# Swapping side chains on a minibinder for an enoyl-CoA hydratase/isomerase family protein

The target was an enoyl-CoA hydratase/isomerase family protein.

Target sequence: MTEPVTYTKVGPVAWLTIDRPDARNALNQAVREGLMAGMRRFEDDANAAVLVLTGTGDRAFSAGGDLKEMAEQELAVPASDYVPIPGRNVEVSKPTIAAVNGVAFAGGFLLAQGCDLCIAADHARFAVTEVKVGRGAPWAVPLPWLVAPRVAMEILLTGDPVDAQRAYELGFVNRVMPYDELNDTAQAMGEQIARNAPLSVAAARRTVHLAMAAAHEQAYREADALWEPVYRSRDAQEGPSAFREKRAPQWSGS

Starting binder sequence: MSEEERERELEEAEKRGRILAGFLMAVIMNSDLPPELQRDIQENIREIGRLLQDGEMTPENLERVLERAKRLVAGDDFHTRVFDELFGR

Computed backbone of the complex, before any changes:
């Protein structure tokens, strides 16, 4: 187990697996690079029709950024392309399935949101937790397309977890099953898609993305601009900034 | 100890205090914590901030907030391991 991200195939289905279960499959530099490389390999692999993205173990799909990296960087604001996202900042022209084996928090939520389909183990939890520590999720632009806008507001404003069954009811998750059935379900879905005409599958997928992208590109730029002053605010850097400036952490709203 | 040595010790303790607060905030962000545990972690973060603001993040006070943080994360083997990697030796 020397690589934190593995790329394997079972028939026409490529599996891109985060393999840091002891670190809750957190997105350290090596994982981010491995995900980027794996998505590029998938795109170039003529024998891979569908990509399944998952995590090793039953605790986490990904808990988000790496605890040690974030602590040592004092929660510095990451670049907008920090996490590779299929179809957003990494070219992926073929279908992707998130097989969510556990918690999907922060960057983990982002990865699940970024796939074309999402299935989940029944114990999985989903959260956009950044608001709890004064950070943001400008990458959440697609969320109101996946759930009703009032649900998107609740998820983003509270930071509270949504369990797998509720995520299914809201439309964020396509199917929920016991953990021990997750991988077989993902494989079967991938094989089903792979049996269809590949040009039709690619065009159908792209049709959905074109409808969303016509609204999304400007919205992404505007969201980044909205969040930039938040990331530079007292609140977004409250912990690290308070310590650098020798003041108590406080949420000031500014 | 010279005044310069004392200032260096304070700067080192302050840096480690900032890293500790970052770790605790990252734990909140990456976890589905029981509300009481989350509240207790947030209280430790606020204490760290107060010590830094008041110029009181001495090596002794750093050890106090480190010990409390260690107890707060002790129920999770992963958080404990990362804590030890950051602060244990």
């Amino acid at each position: 187990m020397t690589e934190p991200v593995t790329y394997t195939k079972v028939g026409p289905v490529a599996w891109l697996t985060i393999d840091r279960p002891d670190a809750r499959n957190a997105l350290n530099q090596a994982v981010r690079e491995g995900l980027m490389a794996g998505m590029r390999r998938f795109e170039d692999d003529a024998n891979a029709a569908v990509l399944v993205l998952t995590g090793t173990g039953d605790r986490a799909f990904s808990a988000g950024g790496d605890l040690k990296e974030m602590a040592e960087q004092e929660l510095a604001v990451p670049a907008s392309d920090y996490v590779p996202i299929p179809g957003r900042n990494v070219e992926v022209s073929k279908p992707t399935i998130a097989a969510v084996n556990g918690v999907a928090f922060a960057g983990g939520f982002l990865l699940a949101q970024g796939c074309d389909l999402c299935i989940a183990a029944d114990h999985a939890r989903f959260a956009v937790t950044e608001v709890k520590v004064g950070r943001g999720a400008p990458w959440a632009v697609p969320l109101p397309w996946l759930v009703a806008p009032r649900v998107a507001m609740e998820i983003l404003l509270t930071g509270d977890p949504v369990d797998a069954q509720r995520a299914y009811e809201l439309g964020f998750v396509n199917r929920v099953m016991p953990y021990d059935e997750l991988n077989d379900t993902a494989q079967a879905m991938g094989e089903q898609i792979a049996r269809n005409a590949p040009l039709s599958v690619a065009a159908a997928r792209r049709t959905v993305h074109l409808a969303m992208a016509a609204a999304h590109e400007q919205a992404y730029r505007e969201a980044d601009a909205l969040w930039e002053p938040v990331y530079r605010s007292r609140d977004a850097q409250e912990g690290p900034s308070a310590f650098r400036e020798k003041r108590a952490p406080q949420w000031s709203g500014s | 100890m010279s005044e310069e040595e004392r200032e260096r010790e304070l700067e080192e303790a302050e840096k480690r205090g900032r890293i500790l607060a970052g770790f605790l905030m990252a734990v909140i962000m990456n976890s589905d914590l029981p509300p009481e545990l989350q509240r207790d972690i947030q209280e430790n973060i606020r204490e760290i901030g107060r010590l830094l603001q008041d110029g009181e993040m001495t090596p002794e006070n750093l050890e106090r907030v480190l010990e409390r943080a260690k107890r707060l994360v002790a129920g999770d083997d992963f958080h404990t391991r990362v804590f030890d990697e950051l602060f244990g030796r």

All structures and binding outcomes described here were computed predictions, not measurements.

## Step 1: Q38R and E85Y

The binder received two swaps: Q to R at position 38, in helix 2, and E to Y at position 85, in helix 4. Q38 had grazed target K132, and E85 target K68.

The pair ranked lower, leaving the starting sequence as the working design. R38 brought a positive charge close to K132, while Y85 packed on K68 and binder L86 lost its contact there. Either charge repulsion or the displaced leucine contact could have been responsible.

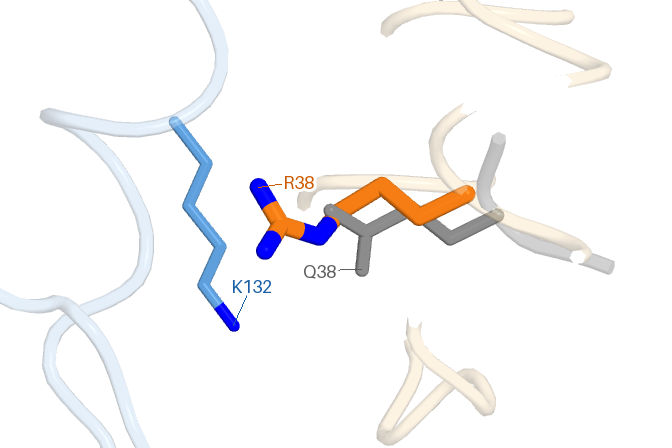
Q38R near target K132, with the old side chain gray, the new one orange and target residues blue. These views use one predicted model apiece and draw its polar contacts as dashes; only those that persist from model to model count as bonds in the text.

## Step 2: R18W and R50V

The swaps were R to W at position 18, in helix 1, and R to V at position 50, in helix 2. R18 had formed a salt bridge with target E74 and packed against F243 and R244; R50 had brushed target A248.

The ranking hardly moved, and neither swap was kept. W18 packed on target W251, which V50 touched lightly. Aromatic packing may have offset the lost salt bridge.

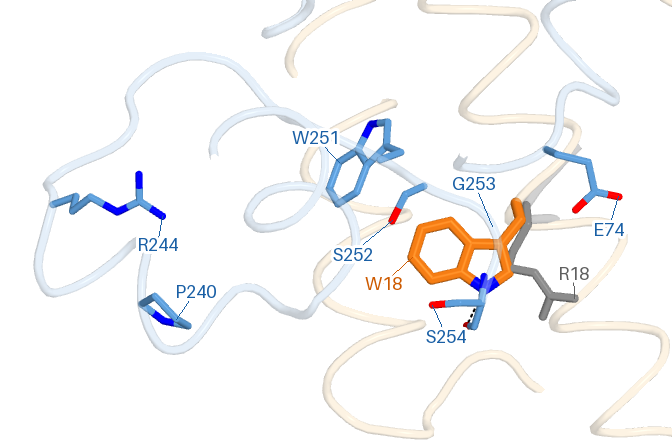
R18W among target residues including E74, R244 and W251.

## Step 3: L86W

This step swapped L to W at position 86, in helix 4, where the leucine had rested against target K68 and E72.

The swap was predicted to destabilize the complex and was dropped. Tryptophan met the same partners, and binder E85 gained a salt bridge to K68, so the contacts did not explain the decline. Perhaps the rigid ring fitted less comfortably.

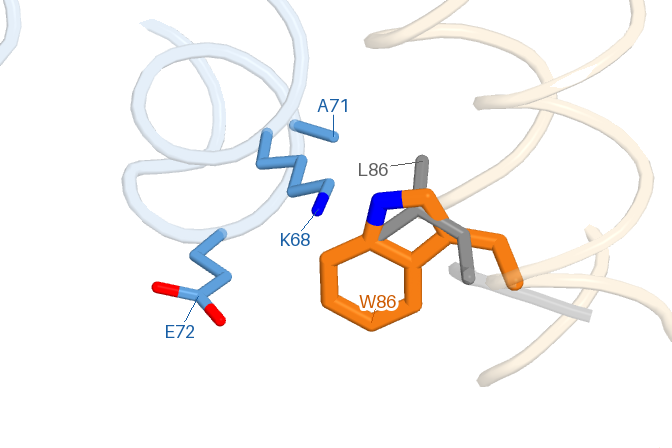
L86W beside target K68, A71 and E72.

## Step 4: A21D

In helix 1, the swap was A to D at position 21. The alanine had packed against target F243.

It was expected neither to help nor to hurt, and the working design stayed put. D21 only skimmed target L75, suggesting that the F243 contact had contributed little.

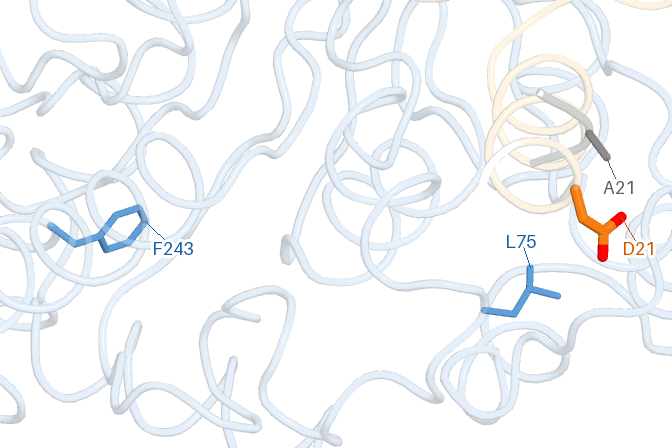
A21D with target L75 and F243.

## Step 5: A26W

Next came A to W at position 26, where a methyl group on helix 1 sat against target L67 and M70.

The design ranked far lower and was discarded. W26 hydrogen-bonded to the backbone of target G65 and packed on L67, but no longer on M70. Binder N30 and F78 lost their packing on L67, as did L86 on target K68. The large ring probably crowded its neighbors off the surface.

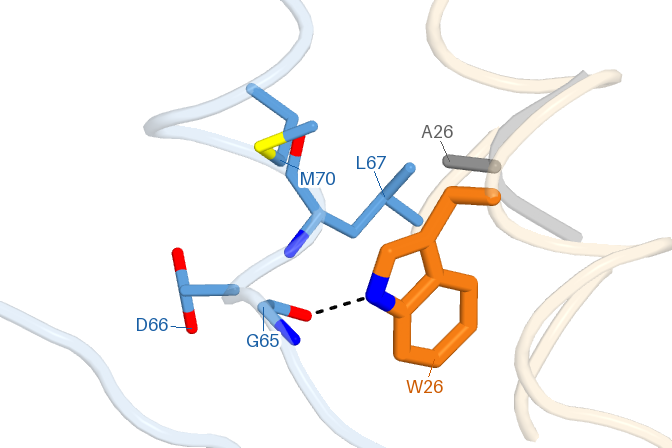
A26W alongside target G65, D66, L67 and M70.

## Step 6: L86R

The swap was L to R at position 86, replacing the leucine that lay on target K68 and E72.

Arginine was expected to hurt binding, so leucine stayed. The binder shifted, R86 formed a salt bridge with E72, binder E85 paired with K68, and binder D32 reached target R125. Exposed salt bridges often bring little net benefit; together with step 3, this suggested that leucine's compact nonpolar shape suited the site better.

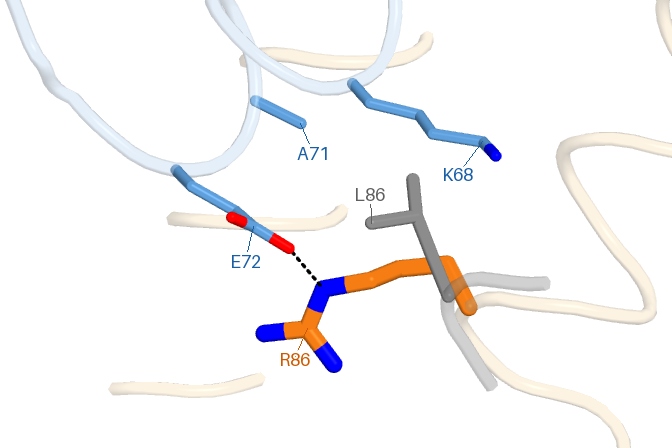
L86R with target K68, A71 and E72.

## Step 7: I19V and R46Q

This step combined I to V at position 19, in helix 1, with R to Q at position 46, in helix 2. I19 had packed on target A71, while R46 had only a glancing contact with target P249.

The combination ranked higher and became the working design. V19 still packed on A71, and Q46 had no consistent target partner. The contacts offered no clear explanation, and neither swap could be credited alone.

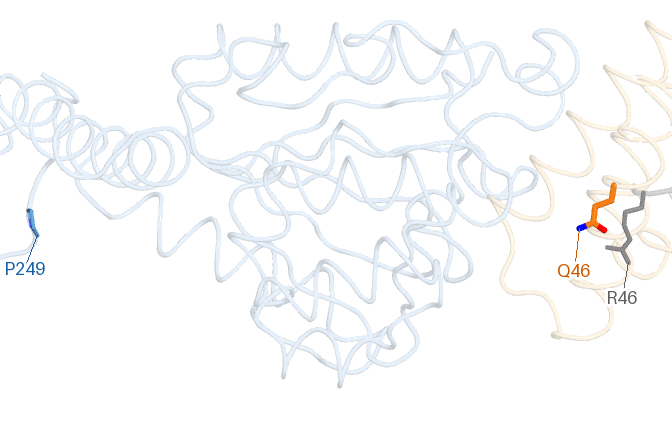
R46Q near target P249.

## Step 8: A26F

The swap A to F at position 26 replaced the alanine nestled against target L67 and M70.

It was predicted to destabilize the complex severely and was not kept. F26 retained both partners and reached target R135, but the binder moved. Its E14 and R18 picked up contacts with target K246 and F243, while R18 lost its packing on target E74 and M29 on target M70. As with tryptophan, there seemed to be too little room.

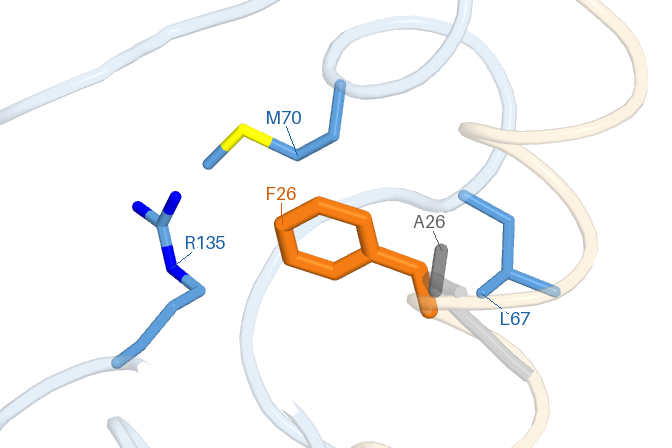
A26F with target L67, M70 and R135, the old binder overlaid on the new pose.

## Step 9: V19I and V82T

The swaps were V to I at position 19 and V to T at position 82, in helix 4. V19 had touched target A71, and V82 both L67 and K68.

This variant ranked about level with the working design, which was retained. I19 packed on A71 as before, while the more polar T82 kept only K68. Unless the effects canceled, both positions apparently tolerated these similarly shaped side chains.

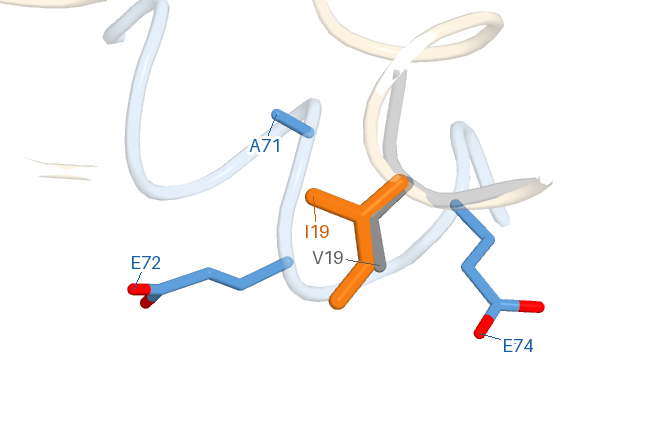
V19I beside target A71, E72 and E74.

## Step 10: N30G

In helix 1, N to G at position 30 removed a side chain that packed on target A63 and L67 and hydrogen-bonded to the G65 backbone.

Predicted stability was essentially unchanged, and asparagine stayed. G30 made only faint contact with target A63 and F105. The hydrogen bond may have done little more than repay the cost of separating asparagine from water.

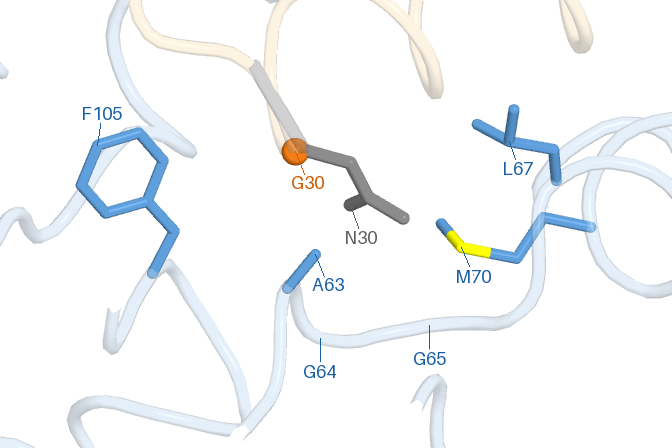
N30G among target residues including A63, G65, L67 and F105.

## Step 11: M25F and H79F

The binder took M to F at position 25, in helix 1, and H to F at position 79, in helix 4. M25 had packed on target L75 and V133; H79 had grazed target R24 and L67.

Together they ranked lower and were set aside. F25 packed on L75, V133 and target G239, and F79 on L67. No lost packing accounted for the result, though either ring might have fitted awkwardly.

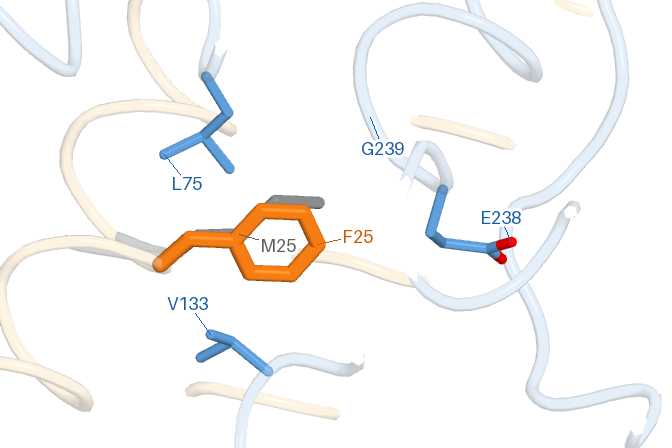
M25F with target L75, V133, E238 and G239, the old binder superimposed on the new pose.

## Step 12: F78Y

The swap was F to Y at position 78, in helix 4, whose ring lay against target A23, R24 and L67.

Tyrosine was predicted to stabilize the complex and entered the working design. It preserved that packing and added a hydrogen bond to the A23 backbone. The hydroxyl probably helped by finding a polar partner without disturbing the ring's fit.

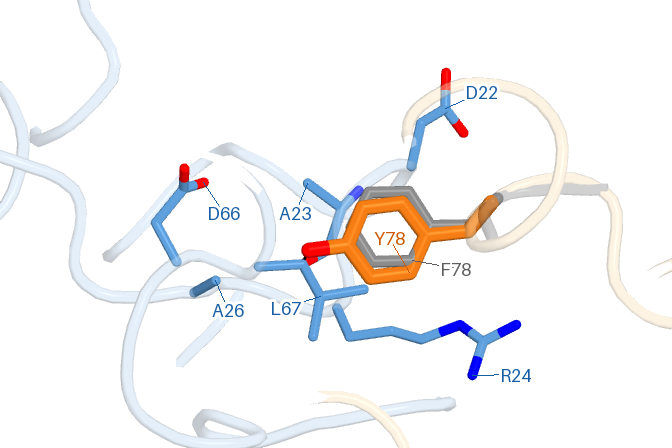
F78Y among target residues including A23, R24 and L67, the old binder laid over the new pose.

## Step 13: V19P and A26K

Helix 1 received V to P at position 19 and A to K at position 26. V19 had packed on target A71, and A26 on L67 and M70.

The pair was expected to hurt badly, and both swaps were dropped. P19 still touched A71, and K26 added target G65 to its partners. Binder F23 reached L67, but the binder lost R18's salt bridge to E74 and M29's packing on M70. Proline may have strained the helix, and lysine may have crowded position 26 as the aromatics seemed to.

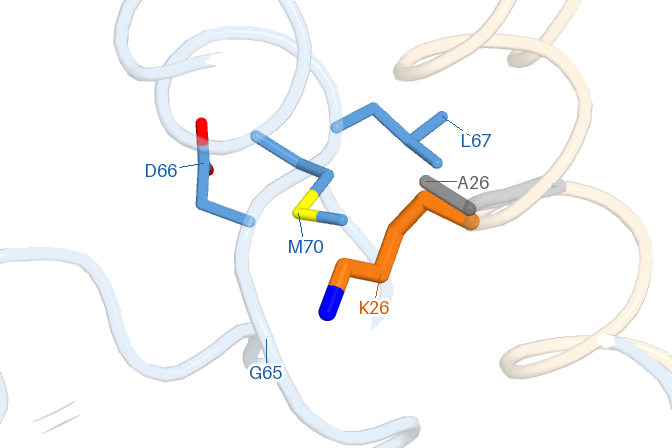
A26K beside target G65, D66, L67 and M70.

## Step 14: I28V

The swap I to V at position 28 shortened a helix 1 side chain that packed on target K132 and V133.

Valine ranked lower, so isoleucine remained. V28 kept both partners, and binder N30, Q42 and I45 gained contacts with the target's A63 backbone, F243 and R244, respectively. Losing a methyl group plausibly loosened the local fit by more than these additions repaid.

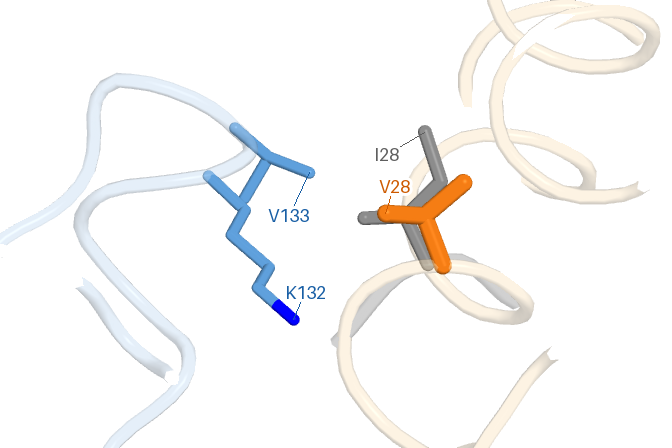
I28V against target K132 and V133.

## Step 15: G22A and M25A

Helix 1 took G to A at position 22 and M to A at position 25. G22 had brushed target A71 and L75, while M25 packed on target L75, V133 and G239.

The pair was predicted to stabilize the complex and was carried forward. A22 packed on A71, E74 and L75, and A25 on V133 alone. Binder Q38 gained packing and a hydrogen bond with target K132. Redistributing bulk may have seated the helix better, and alanine favors helices more than glycine does, but the swaps were not tested separately.

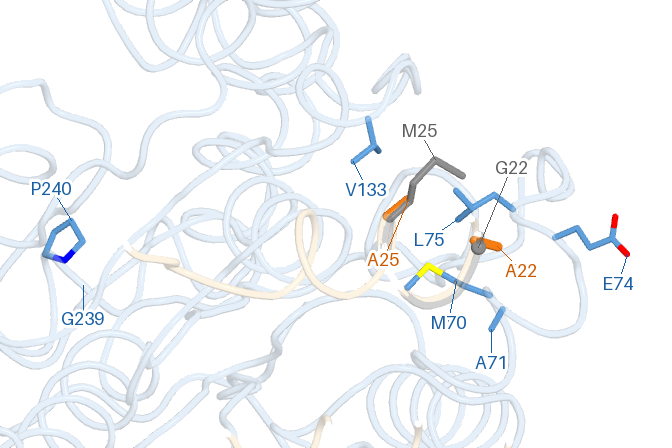
G22A and M25A among target residues including A71, E74, L75 and V133.

## The resulting design

The best design came from step 15 and carried I19V, G22A, M25A, R46Q and F78Y. It ranked far higher than the start, with a confidently predicted interface.

Final binder sequence: MSEEERERELEEAEKRGRVLAAFLAAVIMNSDLPPELQRDIQENIQEIGRLLQDGEMTPENLERVLERAKRLVAGDDYHTRVFDELFGR

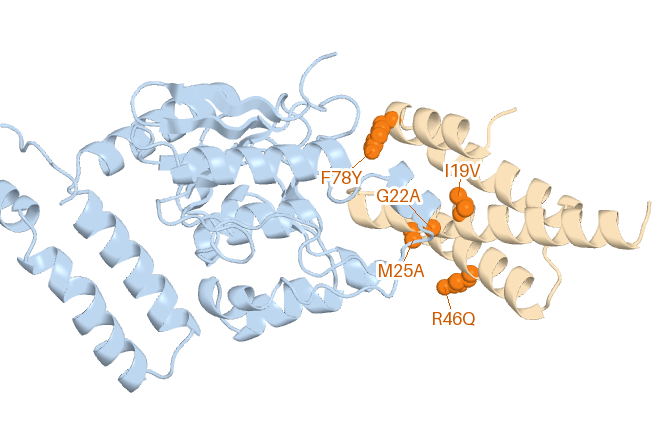
The final complex, with the target pale blue, the binder pale orange and side chains that differ from the start as orange spheres.

## What this target wants from a binder

The predictions favored a close-fitting helix 1 with small residues facing the target's L67 to L75 stretch. Alanine at binder position 26 was the clearest preference, and alanines at 22 and 25 were favored as a pair. Isoleucine suited position 28, against target K132 and V133, while valine or isoleucine served at 19. Binder M29 packed on target M70, T129, E130 and V133, though it was never varied.

On helix 4, the predictions favored tyrosine at 78, for packing plus a backbone hydrogen bond, and leucine at 86. Salt bridges joined binder R18, D32 and D76 to target E74, R125 and R24, respectively, but their individual value was not isolated.

The swaps to avoid, by these predictions, were larger side chains at 26, tryptophan or arginine at 86, and valine at 28. Arginine at 38, proline at 19, phenylalanine at 25 or 79 and tyrosine at 85 were suspect, having appeared only in lower-ranking pairs.